# Minibinder variants against the human TGF-beta receptor type 3-like protein

The target is the ZP domain of human transforming growth factor-beta receptor type 3-like protein.

Target sequence: LPSGPPAPPFPAAPGPWLRRPLFSLKLSDTEDVFPRRAGPLEVPADSRVFVQAALARPSPRWGLALHRCSVTPSSRPAPGPALALLREGCPADTSVAFPPPPPPSPGAARPARFSFRLRPVFNASVQFLHCQLSRCRRLRGVRRAPAPLTPPPP

Starting binder: MKYSRIVLFAFIHFPSKKGRGRMSEIDQKLYRVIDAAMAAGYSKKQILEIYLRVQAALEAMAEQ

Co-folded model of the target and the binder:
């Protein structure tokens, strides 16, 4: 029992402790067209899904690292079956495709984009994409995390 | 292959020094609501509606 701390006057004081998101993770059924708000996507099974991960506030000092992505048939990322899409920043499914690299930007980080086929490997009409993201610093000289992914093959 | 259409939700996780990443605070709340709705047997449409309503409320609070 908390013999010390007083309970907040209202459970879950929402405002001050809901930190603004650092990232966005958006889904689309159309290449290069993403909604203004992140949200779920309803698509035919086995269709191609387009994903964009980005810093919520663009910054010349910070880049985005996209480490892992997977799709699961339950809301939990583990344990259980999963369709691995990216692992350690590299494709883990043959359907993963990366768009052409954008023109070089003067020190500003770009969103990370990829697409994949939502293969009908689960018997579930509700599925979940989980992506692990982090922020990384860049001045430019030190290449780092593959997100926004290394350009397609030379 | 029983379903012709899929609703795909997306959750962001962060790396953690304890190994696996954790979900963002907003995503944790959405996750809990969706997990409970799935366990209660709600339909795909109901789950989608619940998600959208809760997400809008959480985003409004985060902007305050």
């Amino acid at each position: 029992l908390p013999s010390g701390p007083p309970a907040p006057p209202f459970p879950a004081a929402p405002g001050p402790w809901l930190r603004r998101p650092l990232f966005s993770l958006k889904l689309s059924d159309t290449e290069d067209v993403f909604p203004r708000r992140a949200g779920p996507l309803e698509v035919p099974a086995d269709s191609r899904v387009f994903v964009q991960a980005a810093l919520a506030r663009p910054s010349p000092r910070w880049g985005l690292a996209l480490h892992r992505c997977s799709v699961t048939p339950s809301s939990r990322p583990a344990p259980g079956p999963a369709l691995a899409l990216l692992r350690e920043g590299c494709p883990a499914d043959t359907s993963v495709a990366f768009p052409p690299p954008p023109p070089p930007s003067p020190g500003a980080a770009r969103p990370a984009r990829f697409s994949f086929r939502l293969r009908p490997v689960f018997n579930a009409s509700v599925q979940f994409l989980h992506c692990q993201l982090s922020r990384c610093r860049r001045l430019r000289g030190v290449r780092r995390a593959p997100a926004p992914l290394t350009p397609p093959p030379p | 292959m029983k379903y012709s259409r899929i609703v795909l939700f997306a959750f962001i996780h962060f790396p953690s020094k304890k190994g696996r990443g954790r979900m963002s605070e907003i995503d944790q709340k959405l996750y809990r609501v969706i997990d409970a709705a799935m366990a209660a047997g709600y339909s795909k449409k109901q789950i989608l509606e619940i998600y959208l309503r809760v997400q809008a409320a959480l985003e409004a609070m985060a902007e305050q």

All structures and shifts in binding described here come from computation, not from experiment.

## Round 1: I6M/H13M

In the binder's first strand, I6 rests against target A45, L118, S125 and Q127, while H13 hydrogen-bonds to target H130. Predicted affinity is far lower with two methionines, so the starting design remains the current lead.

Both keep their backbone pairing, but M6 extends to target R119 and P120, and M13 loses the H130 bond. Crowding or the missing bond could be responsible; the pair doesn't separate them.

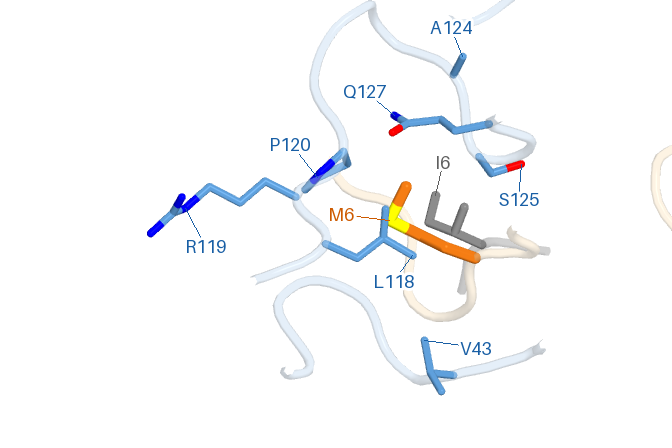
I6M, with the old side chain gray, the new one orange and target residues, including L118, R119 and P120, blue. Each close-up shows one of several predicted models, with close polar atoms joined by dashes; the description keeps to bonds found in a majority of the models.

## Round 2: M61E

M61, in the binder's tail, touches target P14 and L18. The mutant ranks about the same and is dropped. Glutamate retains L18 and hydrogen-bonds to the target's A13 backbone, suggesting that this loop position needn't be hydrophobic.

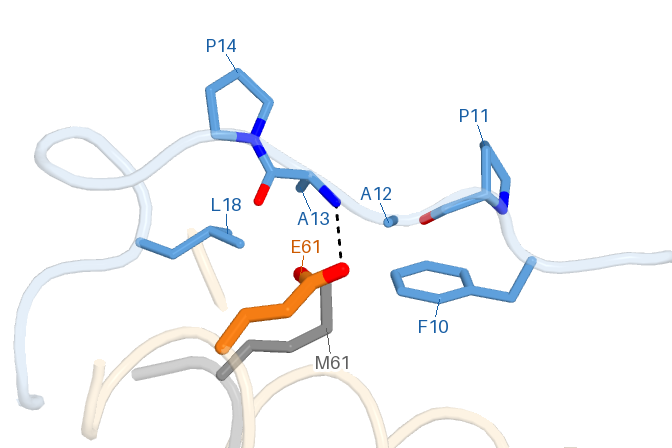
M61E beside target A12, A13, P14 and L18.

## Round 3: G21R/Y51V

Binder G21, in the second strand, grazes target Q132, and Y51, in the second helix, leans on target P40. This pair ranks far lower than the current lead.

R21 puts a positive charge near target R68, while V51 has no steady target contact. Repulsion and lost packing against the proline are both plausible costs.

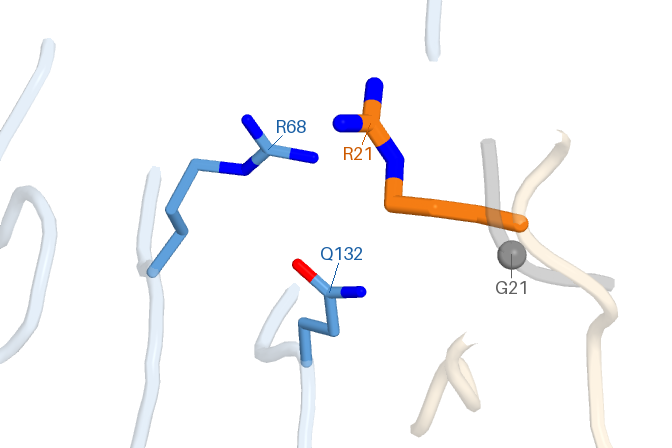
G21R with target R68 and Q132.

## Round 4: I6H/I12V

Binder I6 sits by target A45 and L118; further along the strand, I12 meets target F23, S24, L25 and L133. Predicted affinity is higher, making this the current lead.

H6 hydrogen-bonds to target Q127 and the A124 backbone, and the smaller V12 gives up only S24. Either the new polar bonds or an easier fit at position 12 might explain the gain.

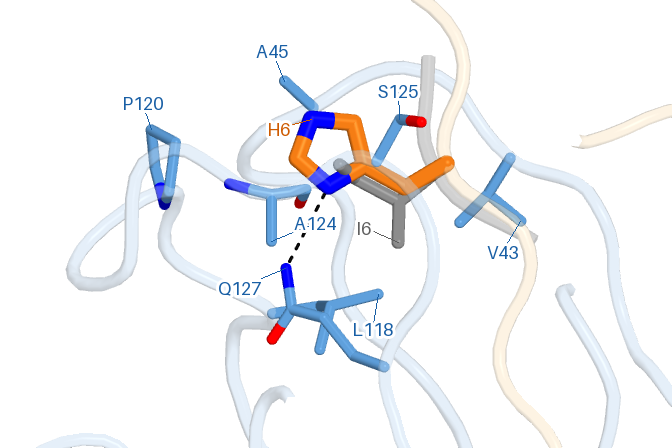
I6H among target A45, L118, A124 and Q127.

## Round 5: L8I/A10S

These binder strand residues face a hydrophobic patch, both touching target L27 and L129. The ranking hardly moves, and neither mutation is kept.

I8 still lies against those leucines, as does S10, which adds a hydrogen bond to the target's L25 backbone. That bond may offset the cost of placing a hydroxyl in greasy surroundings.

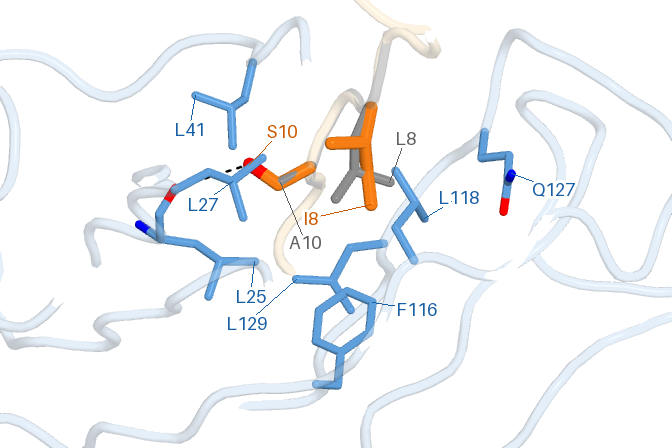
L8I/A10S with target L25, L27, F116 and L129.

## Round 6: H6F/V12I

Binder H6 bonds to target A124 and Q127, and V12 contacts target F23, L25 and L133. The variant ranks lower, so the current lead stands.

F6 reaches target L118 but cannot make histidine's side-chain hydrogen bonds, and I12 regains target S24. The lost bonds or extra bulk at either site could account for the drop.

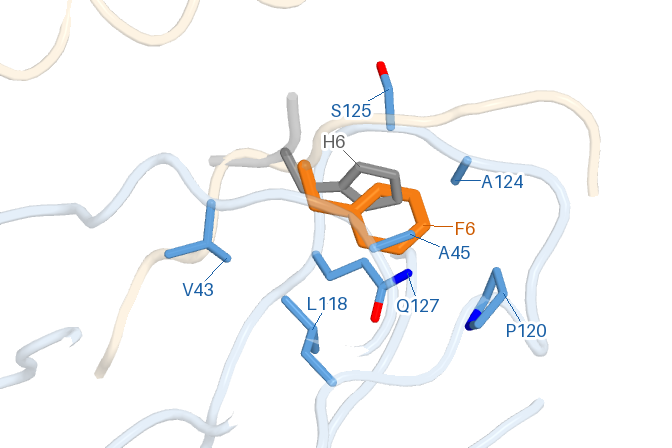
H6F near target L118, P120, A124 and Q127.

## Round 7: H6I/V12A

The same binder residues change: H6, bonded to target A124 and Q127, and V12, beside target F23, L25 and L133. Predicted affinity is slightly higher, and this becomes the current lead.

I6 recovers its original contacts, while A12 touches only target L25. The design now differs from the start by I12A alone, which isolates alanine's benefit. A small side chain may let the strand settle more comfortably, despite touching less.

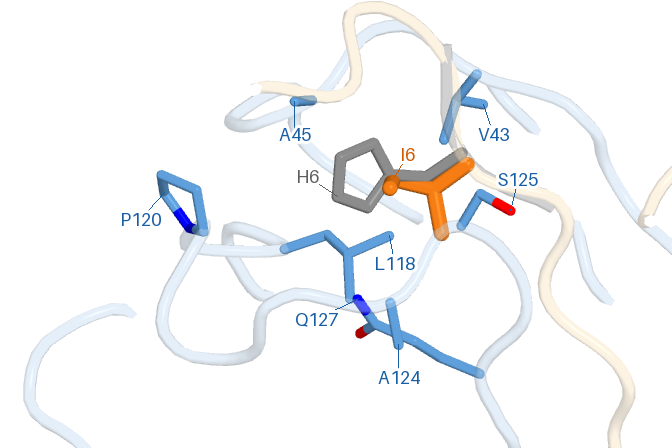
H6I with target A45, L118, S125 and Q127.

## Round 8: K29I/K44Q

K29, in the binder's first helix, brushes target W17; K44, in the second, forms a salt bridge with target E42. Predicted affinity is essentially unchanged, and both lysines stay.

I29 settles against W17, and Q44 trades the salt bridge for a hydrogen bond to the target's S125 backbone. The bridge looks replaceable, although the two mutations could be offsetting each other.

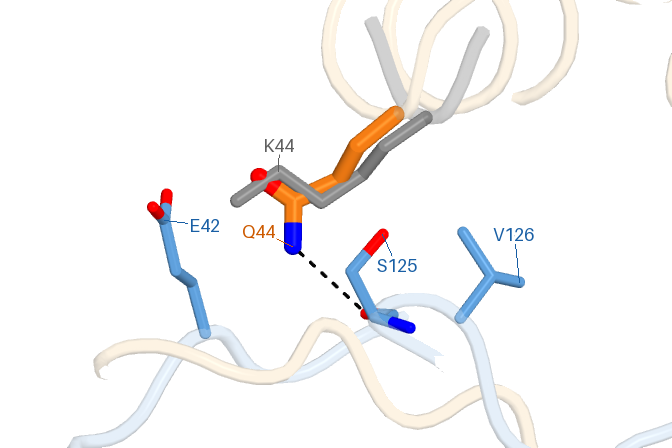
K44Q beside target E42, S125 and V126.

## Round 9: E63W

Near the binder's C terminus, E63 makes only glancing contact with target R20. Tryptophan ranks slightly higher and is carried into the current lead.

W63 lies along target loop residues L18, R19, R20 and P21. Its broad ring probably covers nonpolar surface there, including the arginines' aliphatic stems.

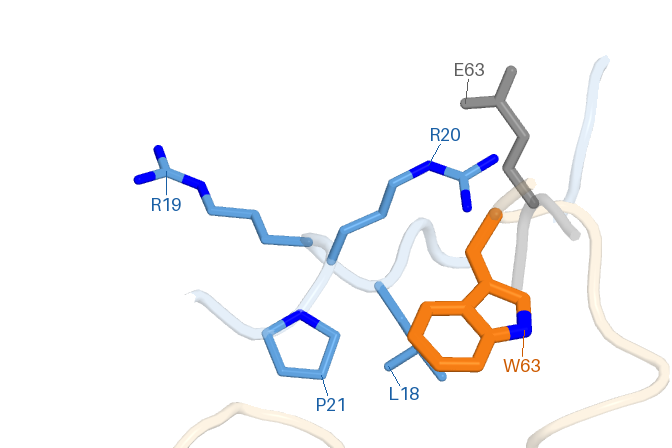
E63W with target L18, R19, R20 and P21.

## Round 10: K44P

Binder K44 pairs with target E42 and touches S125 and V126. With proline, predicted affinity is probably lower, so lysine stays.

P44 retains only V126. Since the glutamine variant tolerates losing the salt bridge, any penalty more likely reflects losing S125 too, or proline's constraint on the helix backbone.

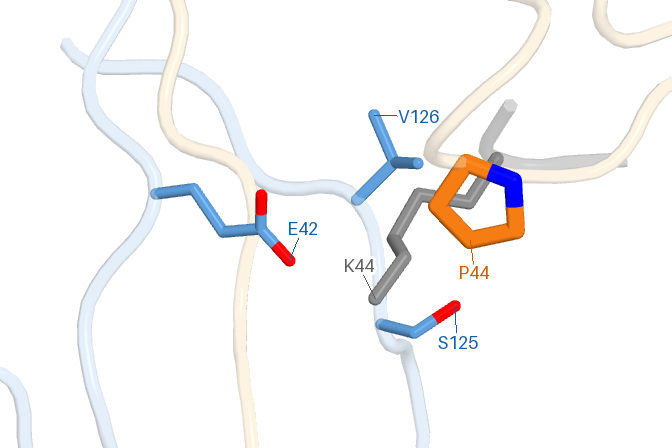
K44P near target E42, S125 and V126.

## Round 11: F14Q

F14, late in the binder's first strand, lies against target F23. The mutant ranks about level with the current lead and is set aside. Glutamine keeps that contact, so an aromatic ring appears unnecessary.

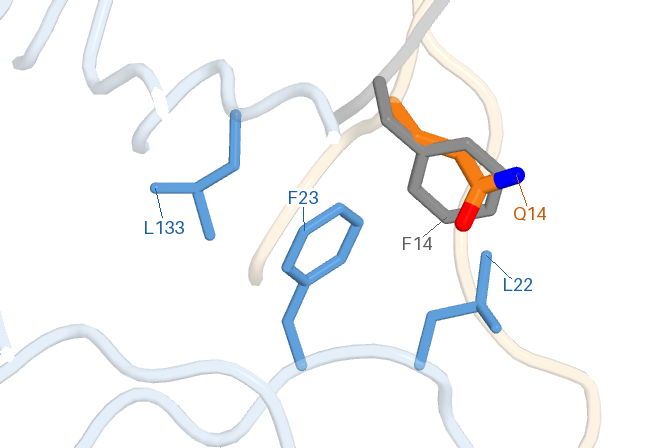
F14Q with target L22, F23 and L133.

## Round 12: F14D/Y31A

Binder F14 contacts target F23, while Y31, in the first helix, touches target S75 and R76 and bonds to the S75 backbone. There is little change in predicted affinity, and the pair is not retained.

D14 still meets F23, but A31 scarcely reaches S75. The tyrosine's contacts seem to contribute little, unless something else compensates.

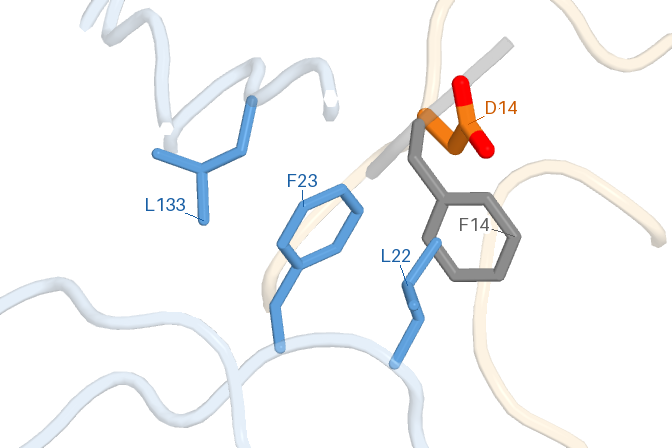
F14D beside target L22, F23 and L133.

## Round 13: M1L/F14Y

The binder's N-terminal M1 skims target N123, and F14 adjoins target F23. The result ranks about the same, leaving the current lead in place.

L1 only grazes target P120, while Y14 keeps F23 and adds target L22. Position 14 again looks permissive.

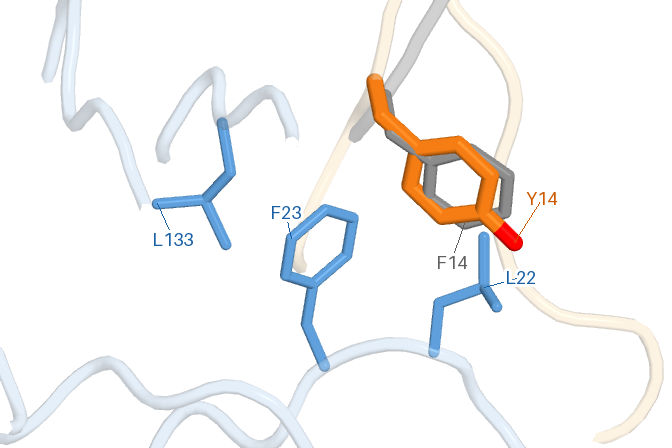
F14Y near target L22, F23 and L133.

## Round 14: H13T/W63E

Binder H13 bonds to target H130 and touches Q132; W63 covers target L18 through P21. Predicted affinity holds roughly steady, and neither mutation is adopted.

T13 loses the H130 bond but keeps its strand pairing and adds a bond to the target's C131 backbone. E63 largely lets go of the loop. Threonine may compensate, or tryptophan's advantage may be too small to show here.

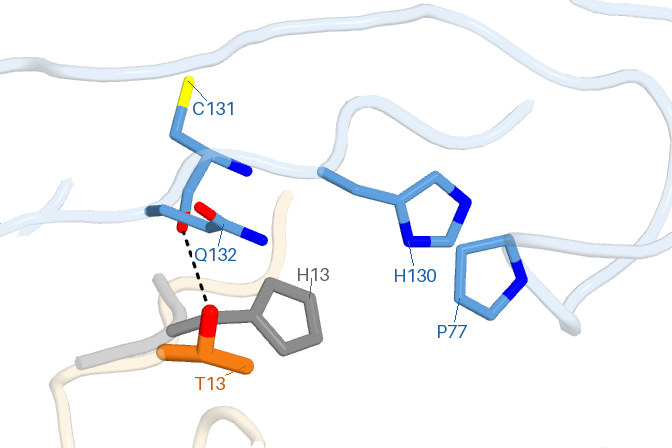
H13T with target H130, C131 and Q132.

## Round 15: H13Y

Binder H13, which contacts target H130 and Q132, now changes alone. The ranking is about the same, so histidine stays.

Y13 preserves both the H130 hydrogen bond and the backbone pairing. Histidine, threonine and tyrosine all offer a polar group here, which may be what methionine lacks, though that variant also carries I6M.

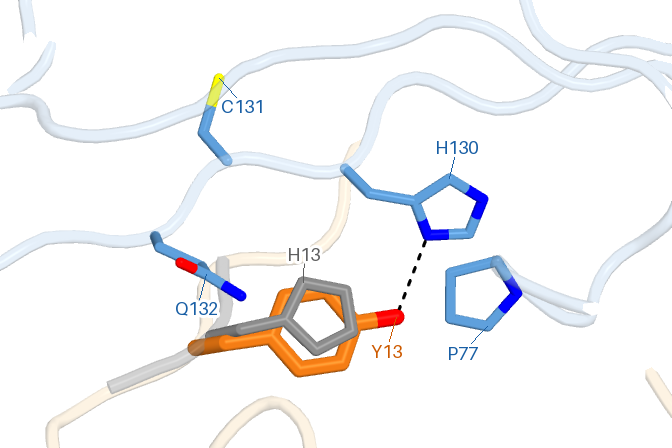
H13Y among target P77, H130, C131 and Q132.

## The best design and what the predictions favor

The round 9 design, I12A/E63W relative to the start, is the overall best, with far higher predicted affinity than the starting binder.

Final sequence: MKYSRIVLFAFAHFPSKKGRGRMSEIDQKLYRVIDAAMAAGYSKKQILEIYLRVQAALEAMAWQ

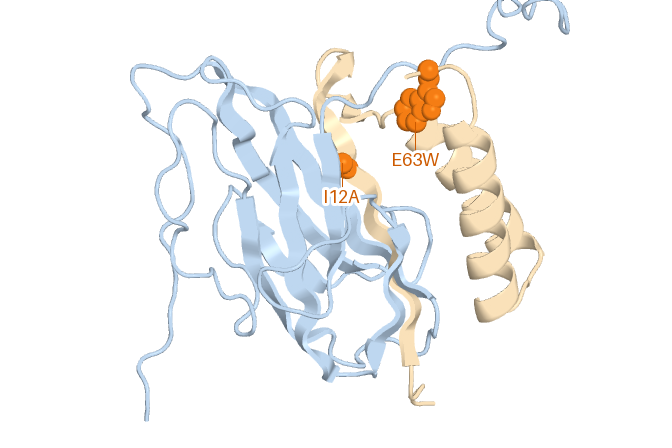
The final complex, with the target pale blue, the binder pale orange and side chains that differ from the start as orange spheres.

The predictions favor a binder strand that pairs with two target strands: binder 6 and 8 bond through their backbones to target V43 and L41, and binder 7, 9, 11 and 13 to the stretch from S125 to L133. Binder F9 and F11, never varied, rest against target F128.

Along that binder strand, the clearest preference is a small residue at 12, ideally alanine among those tried. Isoleucine or histidine suits 6, a branched aliphatic 8, alanine or serine 10, and a hydrogen-bonding side chain 13. In the tail, tryptophan at 63 adds a slight predicted benefit, while 14 and 61 accept quite different chemistries.

Proline at binder 44 is probably best avoided. The predictions also argue against methionines at 6 and 13, and against a positive charge near target R68 combined with shortening binder Y51, although each of those warnings rests on a double mutant.